# An antibody Fv against DNA damage-inducible protein I

The target was DNA damage-inducible protein I: MRIELVISRTKQLPEGAVPALEKELITRLQNQYENCNLTIRRGSQDDLSIVGAADGDKKRIQSILQETWESADDWFYAY

The starting Fv, numbered sequentially along each chain, was: VH: QVQLVQSGAEVKKPGASVKVSCKAFGYNSRPATIHWVRQAPGQGLEWVGWINIVFGVANYAQKFQGRVTMTRDTSISTAYMELSRLRSDDTAVYYCARFRYRLKALDIWGQGTMVTVSS VL: DIQMTQSPSSVSASVGDRVTIACRASESISNNLNWYQQRPGKAPQLLIYAASNLQSGVPSRFSGSGSGTDFTLTINSLQPEDFATYYCQQKYDSPLTFGGGTKLEIK

The predicted pose of the binder on its target:
């Protein structure tokens, strides 16, 4: 399965935010899906694309994203 | 000590908009997620939504979808909640609160911002 | 939406009393239940998280219990500063929902 997350270029992000998100999110996804490819890029608008997943897996991936956002105080500002 | 300090009270007419700010202070005080909760006079607590400060991702209660916008400015550690097309039943104290993932709870609350909507 | 029902809506008690407040969820939330205290004119403060864990700085006379749908907050040996409104809140599913509150008043 392939996951593409697009973050709008208009959103100011702290230095190192995209690499940190990529590392954390791929770790969480690979704990549940062995053959998962993640791409995170900056683009014209926020977007999430999931290809090669059943509807139940799409909901789970969205839940993983939700948990990743909510837990950012554990994985981004812990230093 | 971590503190969330909110902007001052607002009086608005129906149909207007209000923008409330929530600034974080203190060592290791950069909250990653801020929730907004309101309380009408003499009533209980009602969740409005949350914003992730790092990425600007927000999630709103369905009741407020289309009327609320949550934003942030990471350079000044400040979150914002804007509510448009105000009506009298939007009169409430609006709180911001820090979400702590390890607790799955709102551990630090701002002092609240009273928004009064009257003709 | 997960509805949270608190009982009683108010209770009168004396200093030194033991008080128990109930919270019921409309569906199982496992242990994803928090308790907040709100003193008059003040913001809420976290007391208990994950049903039974005391937040830092909370006196040991406070305790939480329950799992699934039925939860309780207990205050042993009530103190003057404990006269406040108490809210339960679930963090299991969106939207976050609070109980209606329980007002604890001095007798």
């Amino acid at each position: 399965m392939r996951i593409e997350l697009v973050i709008s270029r208009t959103k100011q992000l702290p230095e190192g935010a995209v690499p940190a998100l990529e590392k954390e999110l791929i770790t969480r996804l690979q704990n549940q899906y062995e053959n998962c490819n993640l791409t995170i890029r900056r683009g014209s608008q926020d977007d999430l694309s999931i290809v090669g997943a059943a509807d139940g897996d799409k909901k789970r991936i969205q839940s993983i994203l939700q948990e990743t956002w909510e837990s950012a105080d554990d994985w981004f500002y812990a230093y | 000590q971590v503190q969330l300090v909110q902007s001052g009270a607002e009086v608005k007419k129906p149909g207007a908009s209000v923008k409330v700010s929530c600034k974080a202070f203190g060592y290791n005080s950069r909250p990653a997620t801020i929730h907004w909760v309101r309380q009408a006079p003499g009533q209980g607590l009602e969740w409005v939504g949350w914003i992730n400060i790092v990425f600007g991702v927000a999630n709103y209660a369905q009741k407020f979808q289309g009327r609320v916008t949550m934003t942030r400015d990471t350079s000044i550690s400040t979150a914002y909640m804007e509510l448009s097309r105000l009506r009298s039943d939007d009169t409430a104290v609006y709180y911001c609160a820090r979400f702590r993932y390890r607790l799955k709870a709102l551990d630090i609350w701002g002092q609240g911002t009273m928004v009064t909507v009257s003709s | 939406d997960i509805q949270m029902t608190q009982s009683p809506s108010s209770v009168s008690a004396s200093v030194g009393d033991r008080v128990t407040i109930a919270c019921r969820a409309s569906e199982s939330i496992s242990n994803n239940l928090n308790w907040y205290q709100q003193r008059p004119g003040k913001a809420p403060q976290l007391l208990i998280y994950a049903a039974s864990n005391l937040q830092s700085g909370v006196p040991s006379r406070f305790s939480g219990s329950g799992s699934g749908t039925d939860f309780t907050l207990t205050i042993n040996s009530l103190q003057p500063e404990d006269f406040a409104t108490y809210y339960c809140q679930q963090k299991y599913d969106s939207p976050l929902t609070f109980g209606g509150g329980t007002k604890l008043e001095i007798k």

All structures and effects on binding below are a prediction model's best guesses, and none was measured.

## CDR-H1 and CDR-H2 at the hydrophobic patch

Round 1 tested H:R30->N and left predicted affinity about the same (H: and L: mark the binder's heavy and light chains, and target residues have no prefix). The arginine in CDR-H1 had rested against Y77, which the shorter asparagine only grazed. That contact appeared to contribute little, and the starting design remained the running best.

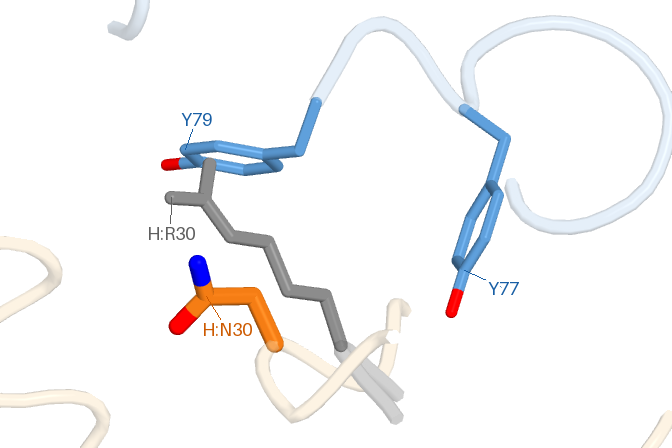
H:R30->N beside Y77 and Y79, with the old side chain in gray, the new one in orange and target residues in blue. These views use one predicted model apiece and draw its polar contacts as dashes; some don't hold up in repeat predictions, and the text doesn't count them.

Round 2 combined H:T33->F/H:F55->E/H:K104->H, gave a large predicted loss and was discarded. H:F55 had sat among the hydrophobic I7, L13, A17, L21, W69 and W75, while H:T33 skimmed W69 and E70 and H:K104 had no stable partner. The variant could not be placed on the target with confidence. Burying a carboxylate in that pocket was a plausible cause, although crowding by H:F33 could also have contributed.

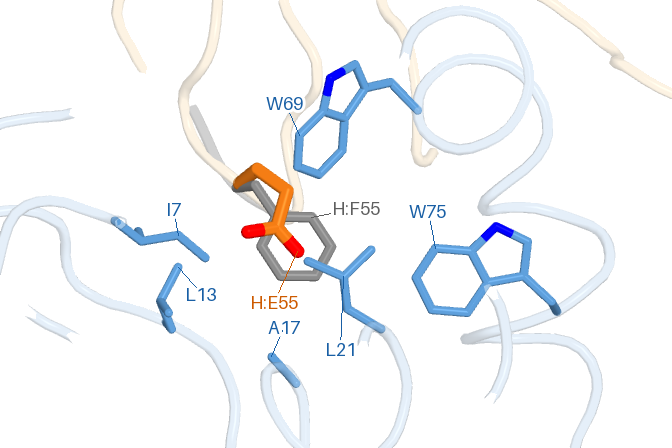
H:F55->E, laid onto the earlier design's pose, among I7, L13, A17, L21, W69 and W75.

In round 3, H:V54->I raised predicted affinity and became the running best. Both side chains at this CDR-H2 position lay against P14, F76 and Y77, where a target loop meets a helix. With the partners unchanged, the extra carbon probably filled the same nonpolar space more snugly.

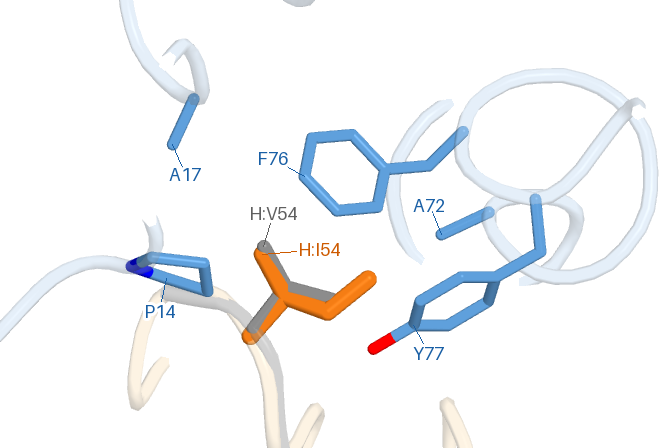
H:V54->I with P14, A17, A72, F76 and Y77.

Round 4 tried H:I54->Y, and predicted affinity was much lower. Tyrosine still reached P14 and F76, but both it and H:R30 lost Y77, and H:Y101 left E70. New contacts, including a salt bridge from H:K104 to E67, did not compensate. The ring was probably too bulky for this site, and isoleucine stayed.

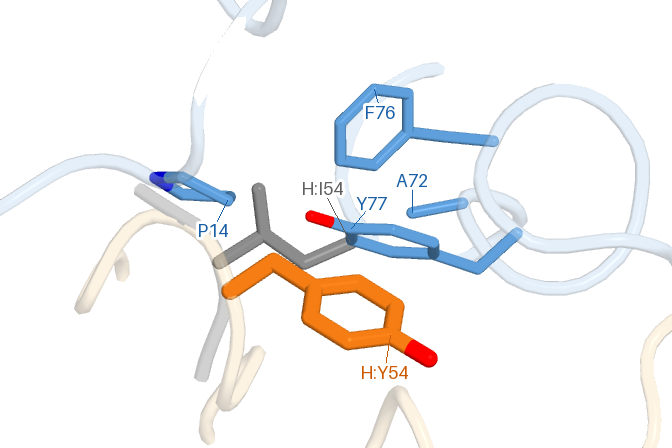
H:I54->Y with P14, A72, F76 and Y77.

## CDR-H3 along the acidic helical face

Round 5, H:F99->T, brought a predicted loss and was dropped. Phenylalanine had only brushed E70 and D73, and threonine made no lasting contact. However, the salt bridges from H:R100 to D73 and from L:K91 to E70 also disappeared, suggesting that the ring helped hold those charged residues in place.

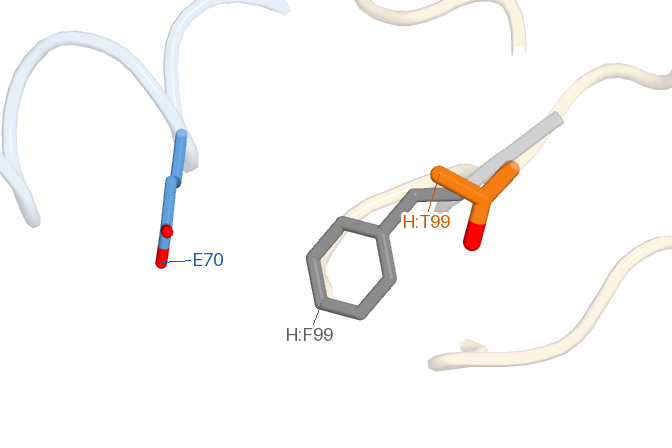
H:F99->T near E70.

Round 6 introduced H:I53->L/H:R102->K/H:K104->L with no appreciable change in predicted affinity, so the running best stood. Positions H:53 and H:104 had no consistent partner before or after, and lysine at H:102 grazed D74 as arginine had. Added packing of H:A32 on Y77 and H:F55 on I7 and L13 brought no evident benefit.

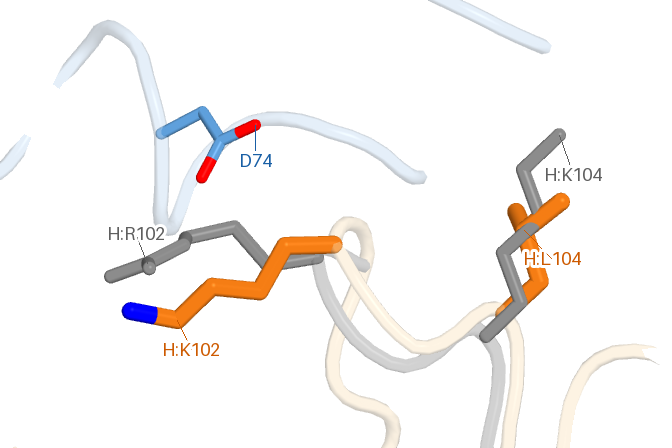
H:R102->K and H:K104->L, shown with D74.

With H:Y101->K in round 7, predicted affinity fell. Tyrosine had hydrogen-bonded to E67 and lain against E70 and S71. Lysine instead touched S71 and D74, with a hydrogen bond from its backbone to D73. Although a positive charge might seem suited to this acidic face, a broad ring apparently served better, and tyrosine was retained.

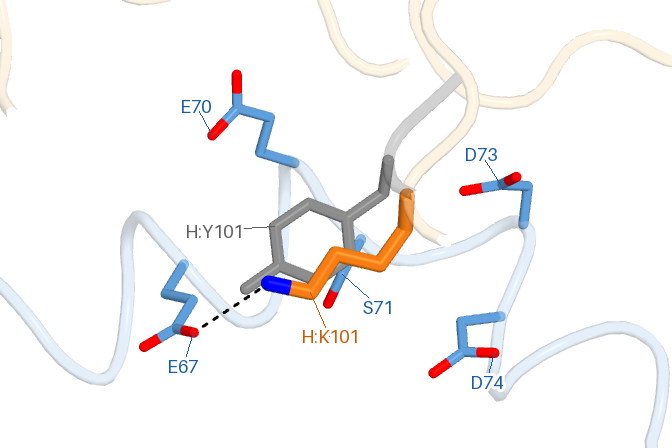
H:Y101->K with E67, E70, S71, D73 and D74.

## The CDR-H1 rim and the pocket around W69

Round 8 made H:S29->A, which left predicted affinity essentially level and was not kept. Neither residue engaged the target steadily, consistent with a position outside the interface.

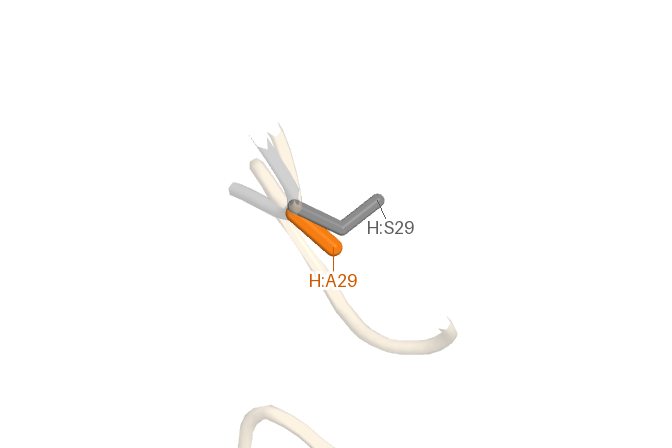
H:S29->A, with no target residue near enough to be drawn.

Round 9 joined H:P31->V/H:F55->G/H:Y101->W for a predicted gain and a new running best. Proline had made no stable contact, whereas the backbone of H:V31 hydrogen-bonded to Y77. H:W101 gave up tyrosine's hydrogen bond to E67 but spread across E67, E70, S71 and D74, its backbone bonding to D73. Glycine vacated the pocket and only skimmed K11, L13 and W69, while H:N52 and H:I54 closed against W69. No single mutation could be credited, and a net gain can conceal a harmful change.

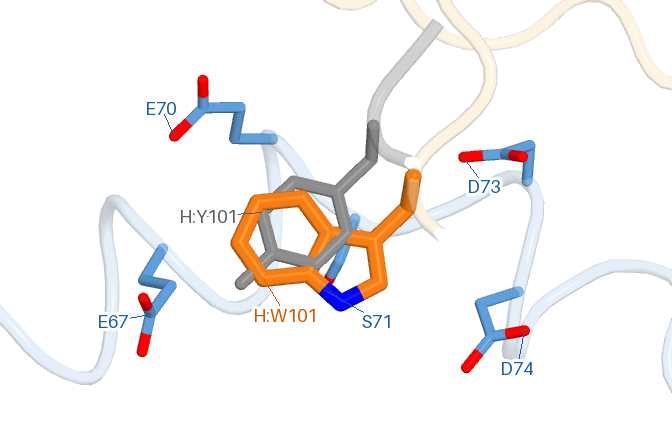
H:Y101->W with E67, E70, S71, D73 and D74.

Round 10 applied H:G55->F, and predicted affinity was higher. The restored ring nestled against A17, L21, W69 and W75, and its backbone hydrogen-bonded to K11, while H:N52 and H:I54 gave up their packing on W69. This isolated the advantage of phenylalanine, probably hydrophobic burial, and implied that round 9 had gained despite the glycine. The variant became the running best, carrying H:V31 and H:W101 forward.

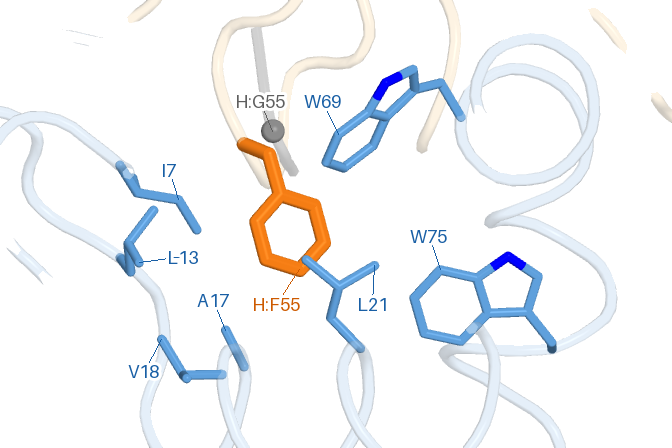
H:G55->F among I7, L13, A17, V18, L21, W69 and W75.

In round 11, H:N52->S made little difference to predicted affinity, and asparagine was kept. Serine lost the hydrogen bond to the backbone of W69, and the backbone bonds from H:V31 to Y77 and H:F55 to K11 went too. A new bond from H:R30 to the backbone of F76, and packing of H:F99 on E70, may have offset these losses.

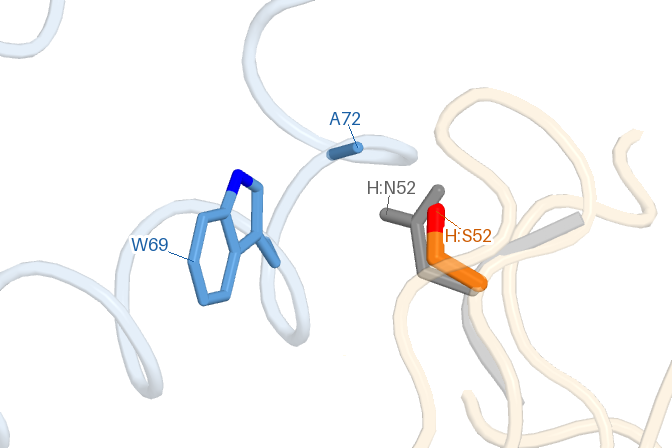
H:N52->S beside W69 and A72.

## The heavy-chain loops around E70 and D73

Round 12 tested H:V57->T/H:W101->Y/H:R102->K, which lowered predicted affinity and was set aside. Threonine still lay against W69, and lysine grazed D74 where arginine had lacked a steady partner. Tyrosine regained its hydrogen bond to E67 but no longer covered E70, and H:F55 lost its bond to K11. Either the smaller ring or a more polar neighbour for W69 could have been responsible.

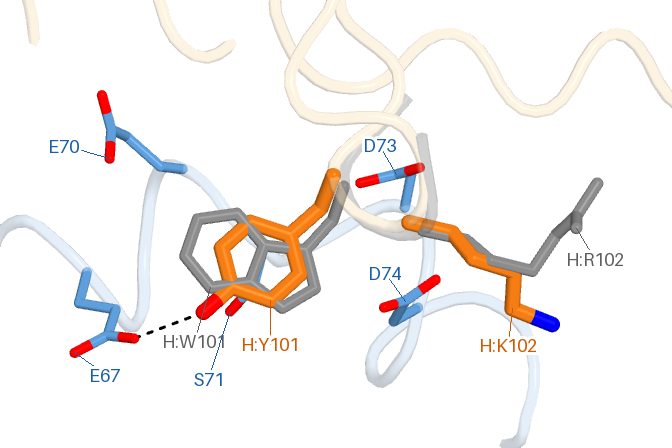
H:W101->Y and H:R102->K with E67, E70, S71, D73 and D74.

Round 13, H:A32->W/H:I54->Y/H:R100->S, produced a large predicted loss and was rejected. Alanine had fitted against A72 and D73, but tryptophan found no stable contact. Serine gave up the salt bridge to D73, and tyrosine exchanged Y77 for A78. The binder shifted on the target, losing hydrogen bonds from H:R30, H:V31 and H:N52. Tyrosine had already been costly alone, so the share due to H:W32 was unclear.

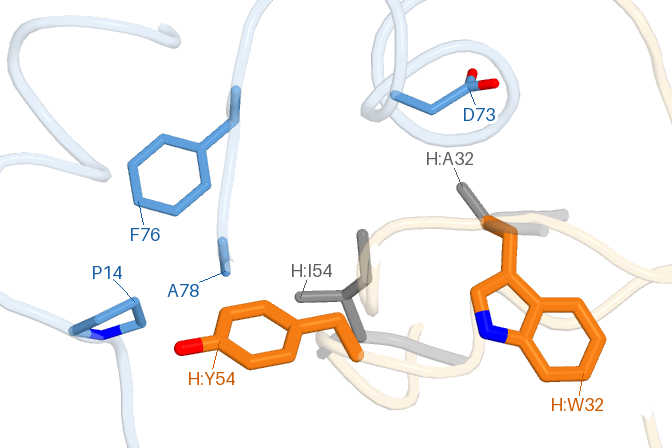
H:I54->Y and H:A32->W, with the old binder laid onto the new pose, near P14, D73, F76 and A78.

After H:N52->P/H:I53->L/H:W101->Y in round 14, predicted affinity was far lower, and the running best was unchanged. Proline touched W69 but could not donate asparagine's hydrogen bond, while H:53 still had no regular partner. Tyrosine kept only E70 and S71 of tryptophan's contacts, and H:R30 and H:V31 lost their bonds to D73 and Y77. Since serine had been tolerated at H:52, distortion of the loop by proline seemed likelier than the missing bond alone, perhaps compounded by the smaller ring at H:101.

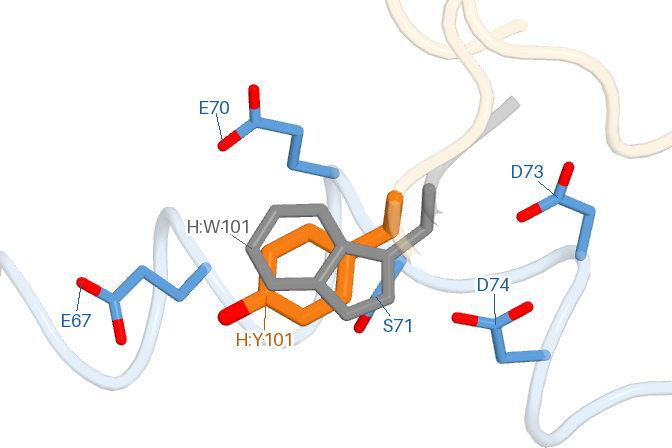
H:W101->Y with E67, E70, S71, D73 and D74.

Round 15 made the single mutation H:R100->N, at a large predicted loss. The short, neutral asparagine lost the salt bridge to D73 and found no other partner. Backbone bonds from H:V31 and H:F55 also vanished, as did the packing of H:W50 on E70. Arginine appeared to anchor the wider interface and was retained.

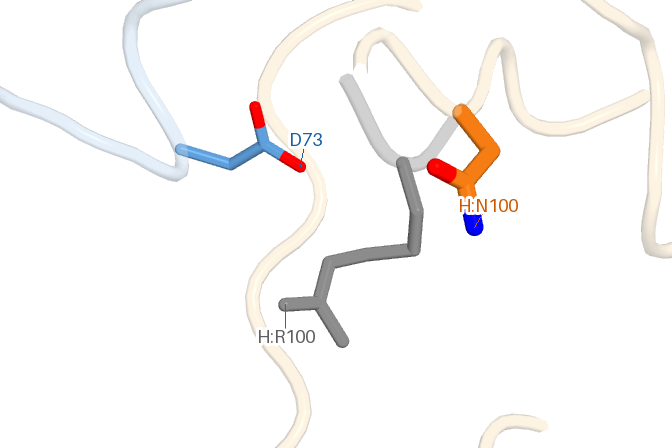
H:R100->N near D73.

Round 16 tried H:T33->V and yielded a predicted gain that was carried forward. Threonine had only brushed W69 and E70, whereas valine settled against E70. Elsewhere, H:F55 reached F76 and H:I54 let go of Y77. Replacing a hydroxyl with a methyl group probably suited the aliphatic part of the glutamate while adding little bulk.

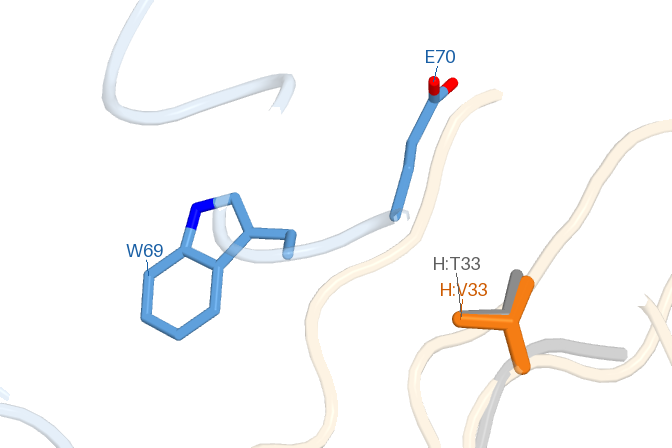
H:T33->V beside W69 and E70.

## The whole interface

The best design overall carried H:P31->V/H:T33->V/H:V54->I/H:Y101->W: VH: QVQLVQSGAEVKKPGASVKVSCKAFGYNSRVAVIHWVRQAPGQGLEWVGWINIIFGVANYAQKFQGRVTMTRDTSISTAYMELSRLRSDDTAVYYCARFRWRLKALDIWGQGTMVTVSS VL: DIQMTQSPSSVSASVGDRVTIACRASESISNNLNWYQQRPGKAPQLLIYAASNLQSGVPSRFSGSGSGTDFTLTINSLQPEDFATYYCQQKYDSPLTFGGGTKLEIK

Its predicted affinity was far higher than that of the start, and its interface was modelled with confidence.

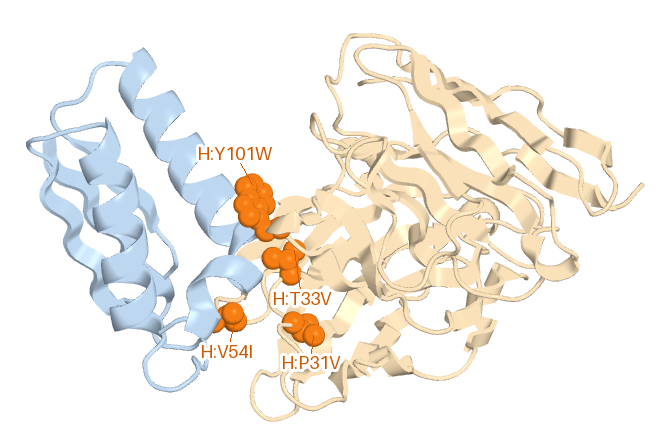
The final complex, with the target in pale blue, the binder in pale orange and side chains that differ from the start as orange spheres.

On the target's hydrophobic patch, the predictions favored phenylalanine at H:55, in the pocket of A17, L21, W69 and W75, and the medium-sized, branched isoleucine at H:54, against P14 and F76. On the acidic face, they favored arginine at H:100 paired with D73, valine at H:33 against E70, and phenylalanine at H:99, which seemed to support the salt bridges of H:R100 and L:K91. Position H:101 preferred an aromatic ring to lysine. Tryptophan there and valine at H:31 were favorable together, though neither was tested alone.

Predicted affinity was largely indifferent to the single mutations at H:29 and H:30, to serine at H:52, and to the joint change at H:53, H:102 and H:104. The predictions argued against emptying the H:55 pocket, putting tyrosine at H:54, or trading H:F99 or H:R100 for short polar residues. Less certainly, because each came with other mutations, they also disfavored a negative charge at H:55, proline at H:52 and large rings at H:32 or H:33.